Biochemist: The target is a TFIIS-type domain-containing protein from Bacillota: MEVTDFKALQKWAELPKNIQELIVKNVFCPDCGMTTIVRYTLHNDKAGIVLKGKCKKCGHDVARFVEDE

The starting binder is an antibody Fv, numbered sequentially along each chain: VH: QVQLQESGPGLVAPSQSLSITCTVSGFSLTSYIVNWVRQPPGKGLEWLGMIWKDDLTFYNSALKSRLSISKDNSKSQVFLKMNSLHTDDTARYYCARELRLIFKYWGQGTTLTVSS VL: DIVLTQSPASLSASVGETVTITCRASGNIDNLLAWYQQKQGKSPQLLVYYASNLADGVPSRFSGSGSGTQYSLKINSLQPEDFGSYYCQHNNVARSTFGGGTKLEIK

A model of the two together, with the target as the first chain:
Amino acid sequence: MEVTDFKALQKWAELPKNIQELIVKNVFCPDCGMTTIVRYTLHNDKAGIVLKGKCKKCGHDVARFVEDE
Amino acid sequence: QVQLQESGPGLVAPSQSLSITCTVSGFSLTSYIVNWVRQPPGKGLEWLGMIWKDDLTFYNSALKSRLSISKDNSKSQVFLKMNSLHTDDTARYYCARELRLIFKYWGQGTTLTVSS
Amino acid sequence: DIVLTQSPASLSASVGETVTITCRASGNIDNLLAWYQQKQGKSPQLLVYYASNLADGVPSRFSGSGSGTQYSLKINSLQPEDFGSYYCQHNNVARSTFGGGTKLEIK
């Protein structure tokens, strides 16, 4: 798992691991529907974090926005 | 403060169309998912659909052919449109902001009555 | 689509009693389940998220538990302000569903 943004890593690390797992397993793939994101990188955003990676089922590029409180 | 407020026509005749507006404040529609939920009088909550920050939409499968959700980010408004209204569509309509798969913030709701 | 079966549909209890409301999912939902309280004439309010996490400001007499397809909300030492309706909810990024609700009446 590669990290591309230190601020994004800090925000991500503040979430409990069980919540991180729930988020990673709940990603939308246009081809597969609900999927797990794999091989993702973390990107800081003004209102949260963006995970960018691949669909576990088909390898399509997928992203998951994780909102700040 | 995060706030959502629904507004709509109040009373509509059967077979007509509905448009309800959710006006939001304290957050940007470019960053959060908004959901629509309704509750008929004396009954439970029914999810209608959602709109993502990038305008992707998902709908309750039983109602999908009649529903449309859109938004205007610059006006901080989300729109619910429903066609071919029945008296069964009489309900209180809510919008809710999602936070990490949870409906943490809800509007107060607006009542729609569908009657001749 | 996941269907949530909530029971009981209604419940009467006295102040000080402990009550349990159940929510059964038609398939495994991996703890993606929330509980909401709705008082008469008001919007729903979040009580529990991810099956067992209390929302901020919720009294510790509320607790959620469960896994897989079986989930529960427990209210210890029932207070007068706890009357109202309770709903379970499963939400994922593309679909959401609510249980049928439980009306809790306090004597």
């Amino acid at each position: 798992m590669e990290v591309t943004d230190f601020k994004a890593l800090q925000k991500w690390a503040e979430l409990p691991k069980n919540i991180q797992e729930l988020i990673v397993k709940n990603v939308f793939c246009p081809d597969c529907g609900m999927t797990t994101i794999v091989r993702y990188t973390l990107h800081n955003d003004k209102a949260g974090i963006v995970l960018k990676g691949k669909c576990k089922k088909c390898g399509h590029d997928v992203a998951r926005f994780v909102e700040d409180e | 403060q995060v706030q959502l407020q629904e507004s709509g026509p109040g009373l509509v005749a059967p077979s007509q169309s509905l448009s309800i507006t959710c006006t939001v404040s304290g957050f940007s529609l470019t960053s959060y998912i908004v959901n629509w939920v309704r509750q008929p009088p004396g009954k439970g909550l029914e999810w209608l659909g959602m709109i993502w920050k990038d305008d992707l939409t998902f709908y309750n499968s039983a109602l999908k052919s009649r529903l449309s959700i859109s938004k205007d980010n610059s006006k901080s408004q989300v729109f619910l449109k429903m066609n071919s209204l029945h008296t069964d569509d009489t309900a209180r309509y809510y919008c809710a902001r999602e936070l990490r798969l949870i409906f943490k913030y809800w509007g107060q709701g607006t009542t729609l009555t569908v009657s001749s | 689509d996941i269907v949530l079966t909530q029971s009981p549909a209604s419940l009467s209890a006295s102040v000080g009693e402990t009550v349990t409301i159940t929510c059964r999912a038609s398939g495994n939902i991996d703890n993606l389940l929330a509980w909401y309280q709705q008082k008469q004439g008001k919007s729903p309010q979040l009580l529990v998220y991810y099956a067992s996490n209390l929302a901020d400001g919720v009294p510790s007499r509320f607790s959620g538990s469960g896994s897989g397809t079986q989930y529960s909300l427990k209210i210890n030492s029932l207070q007068p302000e706890d009357f109202g309706s309770y709903y379970c909810q499963h939400n994922n990024v593309a679909r959401s569903t609510f249980g049928g609700g439980t009306k809790l009446e306090i004597k």

Where do they meet?

Structural biologist: The site spans target I19 and L22 on a helix, N26 in a loop, F28 and M34 on strands, and the stretch from F65 to the acidic tail, E67, D68 and E69. All structures and binding changes here are computed, not measured.

Biochemist: Heavy-chain L99 touches target E67 and E69, heavy-chain K104 salt-bridges to that E69, and light-chain V93 meets target N26, F28 and M34. Does heavy-chain L99->R/K104->R with light-chain V93->F weaken the interaction?

Structural biologist: Yes, the predicted interaction weakens greatly. No reliable pose emerges, and the three edits can't be separated.

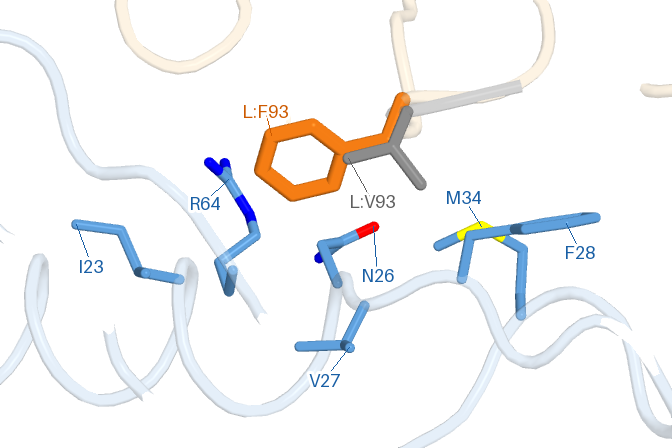
Light-chain V93->F overlaid on the template's pose near target N26, F28 and M34, with the old side chain gray, the new orange and target residues blue. The close-ups each come from a single predicted structure, whose polar contacts are dashed; a bond that most other predictions lack is treated as absent in the text.

Biochemist: Does heavy-chain L99->D alone, beside target E67 and E69, reduce the hold?

Structural biologist: Yes, the modelled hold drops sharply. The binder's placement becomes uncertain, plausibly because the acidic tail repels aspartate.

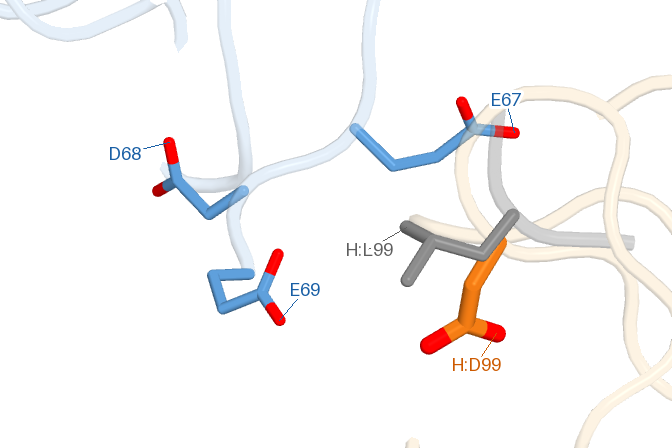
Heavy-chain L99->D beside target E67, D68 and E69.

Biochemist: Light-chain A94 only grazes target F28 and M34. Is A94->M likely to gain or lose affinity?

Structural biologist: It is predicted to gain, and becomes the template. Methionine settles against target F28, G33 and M34, probably covering hydrophobic surface that alanine is too short to reach.

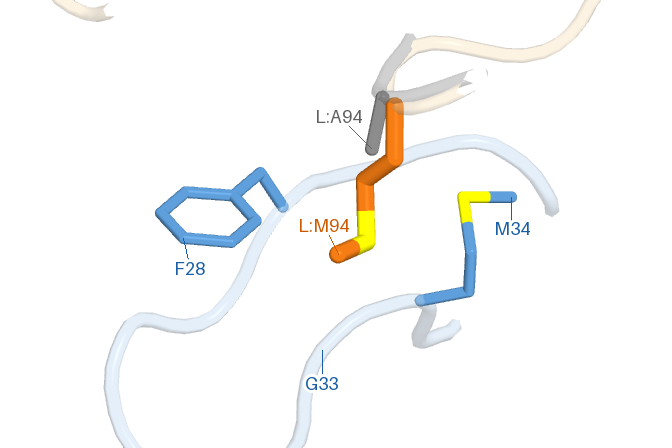
Light-chain A94->M with target F28, G33 and M34.

Biochemist: Heavy-chain K53 rests on target F65. Is the K53->R mutant a stronger binder than the template?

Structural biologist: No, it is computed to be equivalent, so lysine stays. Arginine keeps that contact and adds a salt bridge to target D45, whose benefit may be offset by the cost of shedding water.

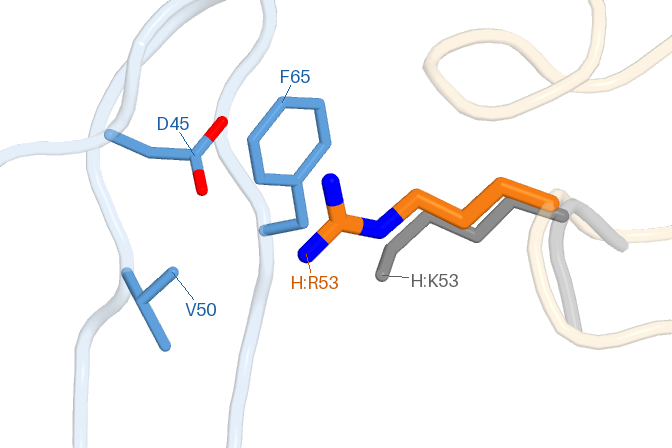
Heavy-chain K53->R near target D45, V50 and F65.

Biochemist: Heavy-chain E98 just brushes target E67. Does the E98->I mutant bind more tightly or more loosely?

Structural biologist: Far more loosely, by prediction. Isoleucine makes the same marginal contact while removing a negative charge near the acidic tail, so the contacts don't explain the loss.

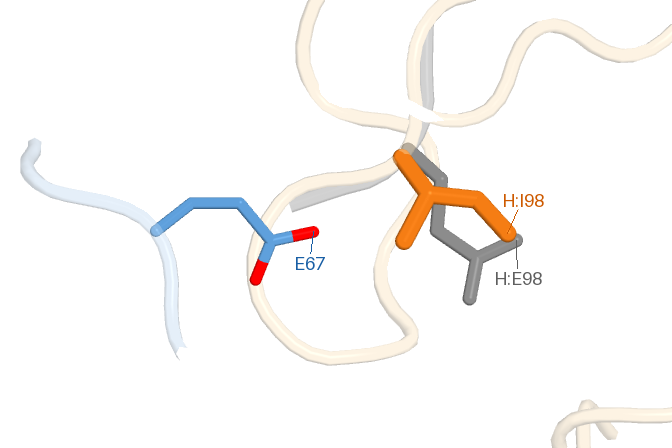
Heavy-chain E98->I beside target E67.

Biochemist: Light-chain Y50 lies against target I19 and L22. Does Y50->R weaken the interaction?

Structural biologist: Yes, severe weakening is predicted, with no dependable pose. A charged group probably suits this hydrophobic helix face less than an aromatic ring does.

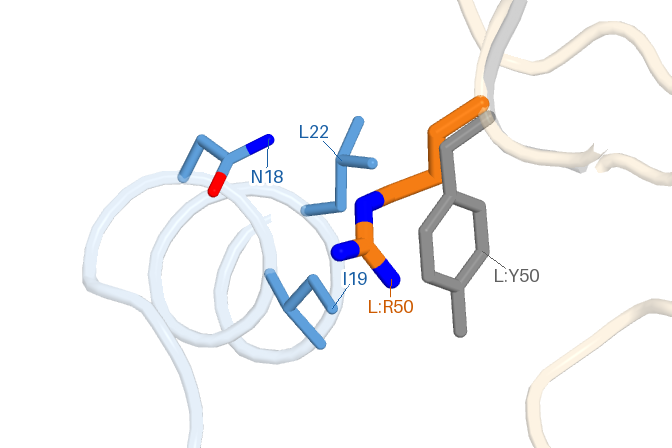
Light-chain Y50->R overlaid on the template's pose near target I19 and L22.

Biochemist: Back beside target E67 and E69, does heavy-chain L99->F reduce the hold?

Structural biologist: No, the modelled hold is about the same, and leucine stays. The ring also reaches target D68, but losses elsewhere may cancel that: heavy-chain Y32's hydrogen bond, K53's packing and K104's salt bridge.

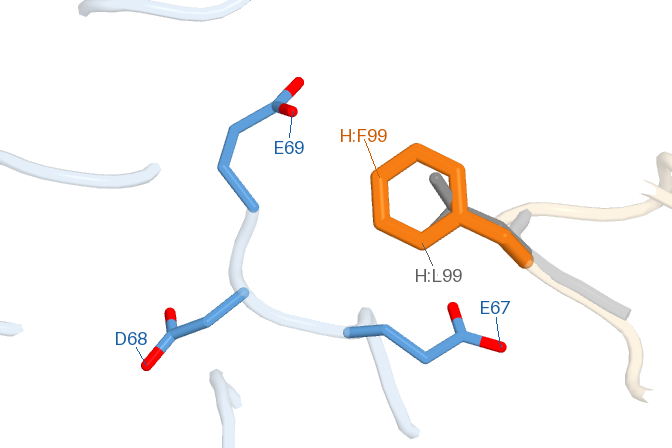
Heavy-chain L99->F with target E67, D68 and E69.

Biochemist: Heavy-chain Y32 touches target E67 and hydrogen-bonds to the backbone of target D68. Heavy-chain L101 meets target N26, and light-chain Y50 covers the helix. Assess heavy-chain Y32->F/L101->N with light-chain Y50->F.

Structural biologist: Expect a large loss of affinity. Heavy-chain F32 touches target A47 and E67, heavy-chain N101 hydrogen-bonds to target N26 and R64, and light-chain F50 keeps the helix contacts. However, the backbone bond disappears, and light-chain L32 and V93 leave target L22 and M34, respectively. Any of these changes could contribute.

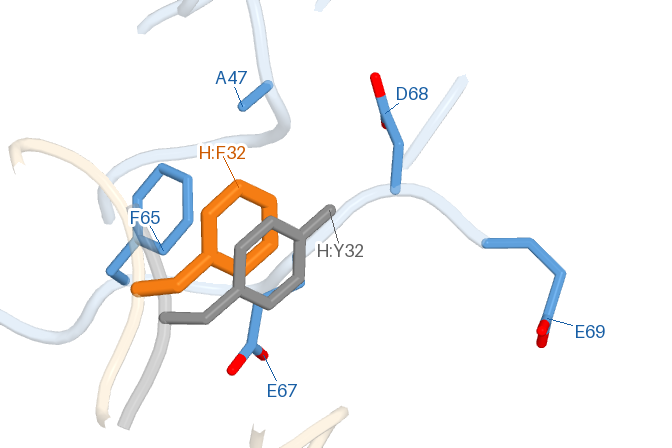
Heavy-chain Y32->F near target A47, E67 and D68.

Biochemist: Heavy-chain L99 adjoins the tail, light-chain D30 skims target L22, and light-chain V93 contacts target N26, V27, F28 and M34. Does heavy-chain L99->M with light-chain D30->T/V93->L make a stronger binder?

Structural biologist: No, it is predicted to be much weaker, without a trustworthy pose. Both mutants enlarging light-chain V93 fare badly, which suggests limited room, though neither isolates that edit.

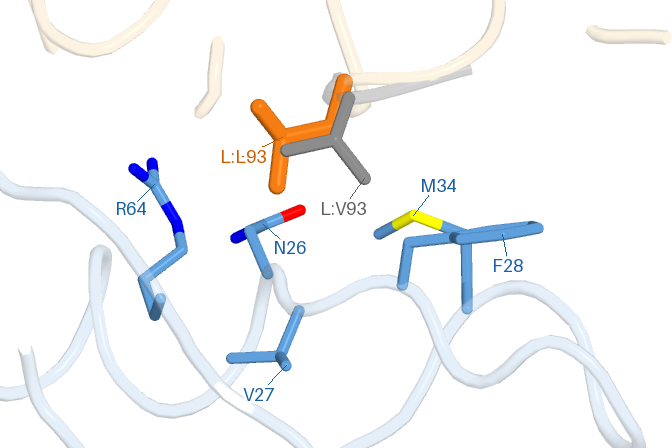
Light-chain V93->L overlaid on the template's pose near target N26, V27, F28 and M34.

Biochemist: Heavy-chain F103 has no consistent target contact. Does F103->L tighten or loosen binding?

Structural biologist: Neither; predicted binding is similar, and the template stands. Leucine doesn't engage the target either, which probably explains the indifference.

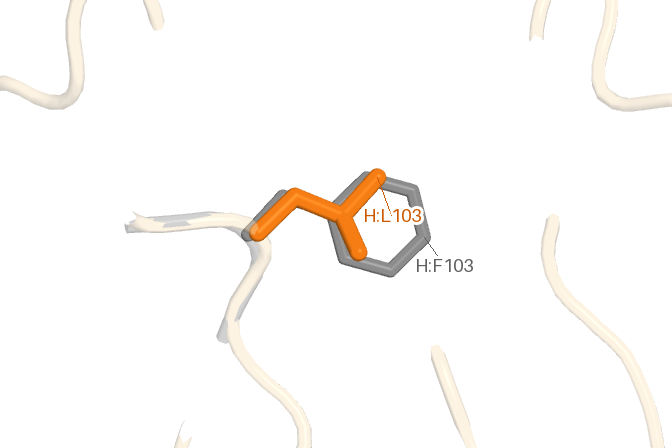
Heavy-chain F103->L, with no target residue close enough to draw.

Biochemist: Heavy-chain K53 touches target F65, while heavy-chain F103 and light-chain N91 lack stable target contacts. Does heavy-chain K53->R/F103->I with light-chain N91->H weaken the interaction?

Structural biologist: No, the computed interaction tightens, giving a new template. Arginine still rests on target F65, the other two remain unengaged, and heavy-chain E98 now lies close to the like-charged target E67. These contacts don't explain the gain. Since arginine alone is neutral in effect, indirect changes in loop shape may be involved.

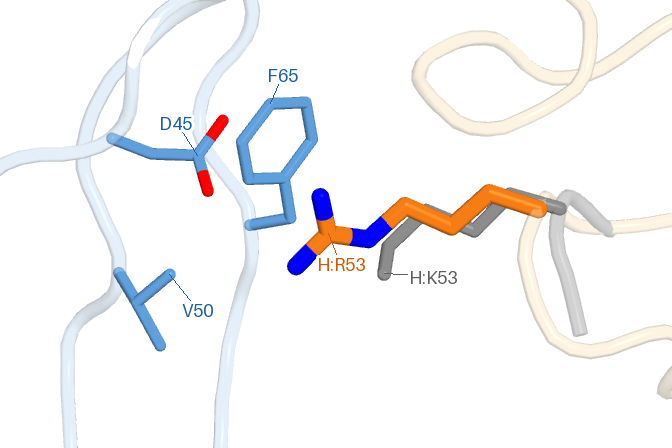
Heavy-chain K53->R with target D45, V50 and F65.

Biochemist: Heavy-chain W52 leans on target F28, and heavy-chain L101 on target N26. Does W52->V/L101->T reduce the hold?

Structural biologist: No, the predicted hold becomes firmer, and both edits join the template. Valine gives up its target contact, while threonine hydrogen-bonds to target N26. That asparagine also gains packing from light-chain L32 and a hydrogen bond with the backbone of light-chain V93, which now reaches target R64. Smaller side chains may let the loops settle closer, but neither edit can take sole credit.

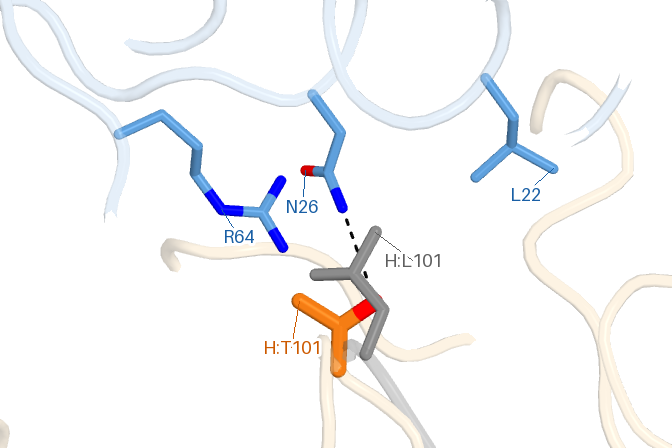
Heavy-chain L101->T near target L22, N26 and R64.

Biochemist: Light-chain L32 now spans target L22 and N26. Is L32->G likely to gain or lose affinity?

Structural biologist: It is expected to lose. Glycine makes neither contact, heavy-chain T101 loses its hydrogen bond, and heavy-chain R100 stops packing against target E67. The leucine may brace neighbouring contacts.

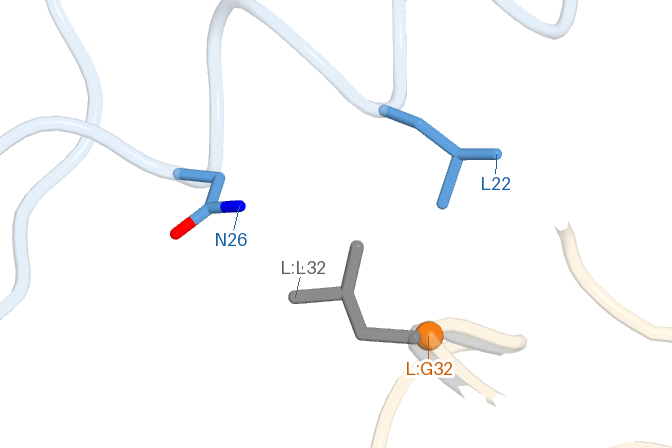
Light-chain L32->G beside target L22 and N26.

Biochemist: Heavy-chain R53 now pairs with target D45 and touches target F65. Heavy-chain E98 sits near target E67, and heavy-chain T101 bonds to target N26. Is the R53->H/E98->H/T101->Y mutant stronger?

Structural biologist: No, far weaker in the prediction, with no settled pose. Tyrosine might crowd the space around target N26, although either histidine could also be responsible.

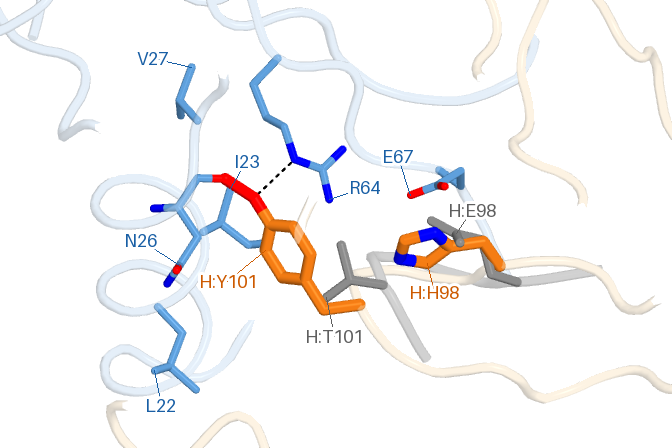
Heavy-chain E98->H/T101->Y near target N26, R64 and E67.

Biochemist: Heavy-chain I33 grazes target E67, heavy-chain R53 engages target D45 and F65, and light-chain D30 brushes target L22. Does heavy-chain I33->P/R53->K with light-chain D30->S bind more tightly or more loosely?

Structural biologist: More loosely, as modelled. Proline and serine remain marginal contacts, and lysine disengages. Heavy-chain T101's hydrogen bond and K104's salt bridge vanish, as does heavy-chain E98's close approach to target E67. Proline may distort its loop, or arginine may matter more in this template.

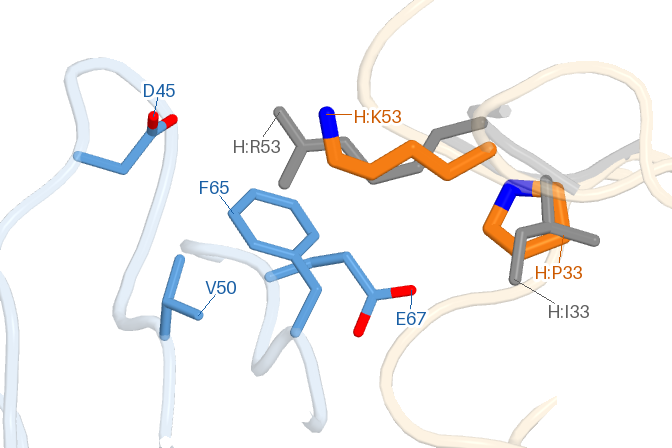
Heavy-chain I33->P/R53->K with target D45, F65 and E67.

Biochemist: Heavy-chain L56 touches target F28, light-chain N92 touches target M34, and light-chain M94 covers both plus target G33. Does heavy-chain L56->I with light-chain N92->Y/M94->W weaken the interaction?

Structural biologist: Yes, the predicted weakening is large. Isoleucine loses contact, tyrosine retains target M34, and tryptophan keeps only target F28. Target N26 gains a hydrogen bond with light-chain H91's backbone but loses the one with heavy-chain T101. The bulky rings may fit this patch poorly, though no edit is isolated.

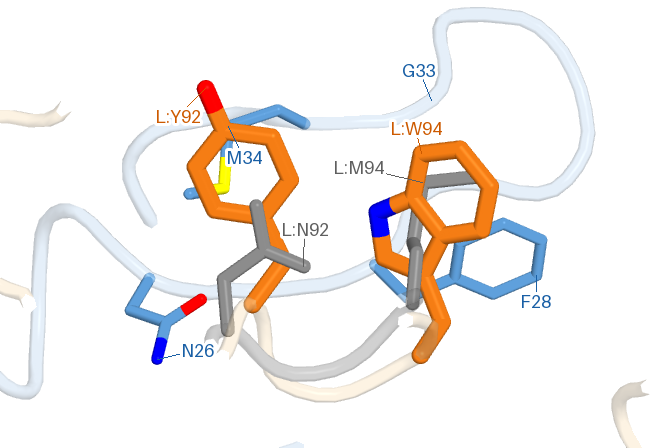
Light-chain N92->Y/M94->W near target N26, F28, G33 and M34.

Biochemist: Which design is best overall?

Structural biologist: The template carrying heavy-chain W52->V/K53->R/L101->T/F103->I and light-chain N91->H/A94->M. Its interface is confidently modelled, and it is predicted to bind far better than the start: VH: QVQLQESGPGLVAPSQSLSITCTVSGFSLTSYIVNWVRQPPGKGLEWLGMIVRDDLTFYNSALKSRLSISKDNSKSQVFLKMNSLHTDDTARYYCARELRTIIKYWGQGTTLTVSS VL: DIVLTQSPASLSASVGETVTITCRASGNIDNLLAWYQQKQGKSPQLLVYYASNLADGVPSRFSGSGSGTQYSLKINSLQPEDFGSYYCQHHNVMRSTFGGGTKLEIK

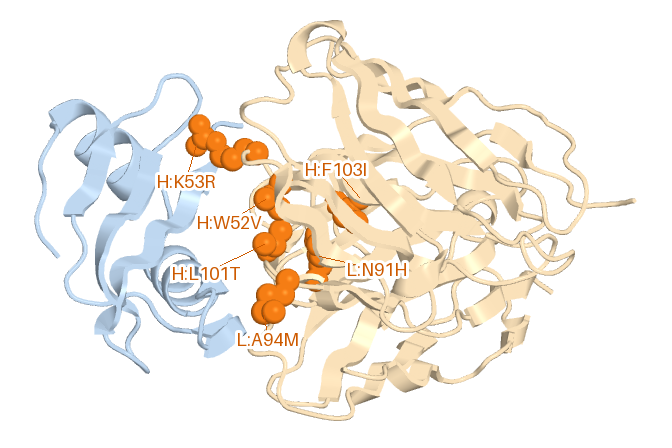
The whole final complex, with the target pale blue, the binder pale orange and side chains differing from the start as orange spheres.

Biochemist: What does this target want from a binder?

Structural biologist: The predictions favor covering two hydrophobic patches. Around target F28 and M34, that means flexible light-chain M94, the only single edit to bring a gain, alongside compact light-chain V93 and heavy-chain L56 and F58. On the helix, it means aromatic light-chain Y50 and aliphatic light-chain L32. Target N26 appears to suit hydrogen bonds from small, polar heavy-chain T101 and the light-chain backbone.

Along the tail, the favored design uses heavy-chain Y32 and R100 to hydrogen-bond to the target's backbone, and heavy-chain K104 to pair with target E69. Heavy-chain R53 similarly pairs with target D45. Leucine or phenylalanine serves at heavy-chain 99.

The predictions argue against aspartate there, isoleucine in place of heavy-chain E98, arginine at light-chain 50 and glycine at light-chain 32. Extra bulk at light-chain 92 to 94 or heavy-chain 101 in this design is also suspect, though that evidence comes only from combined edits.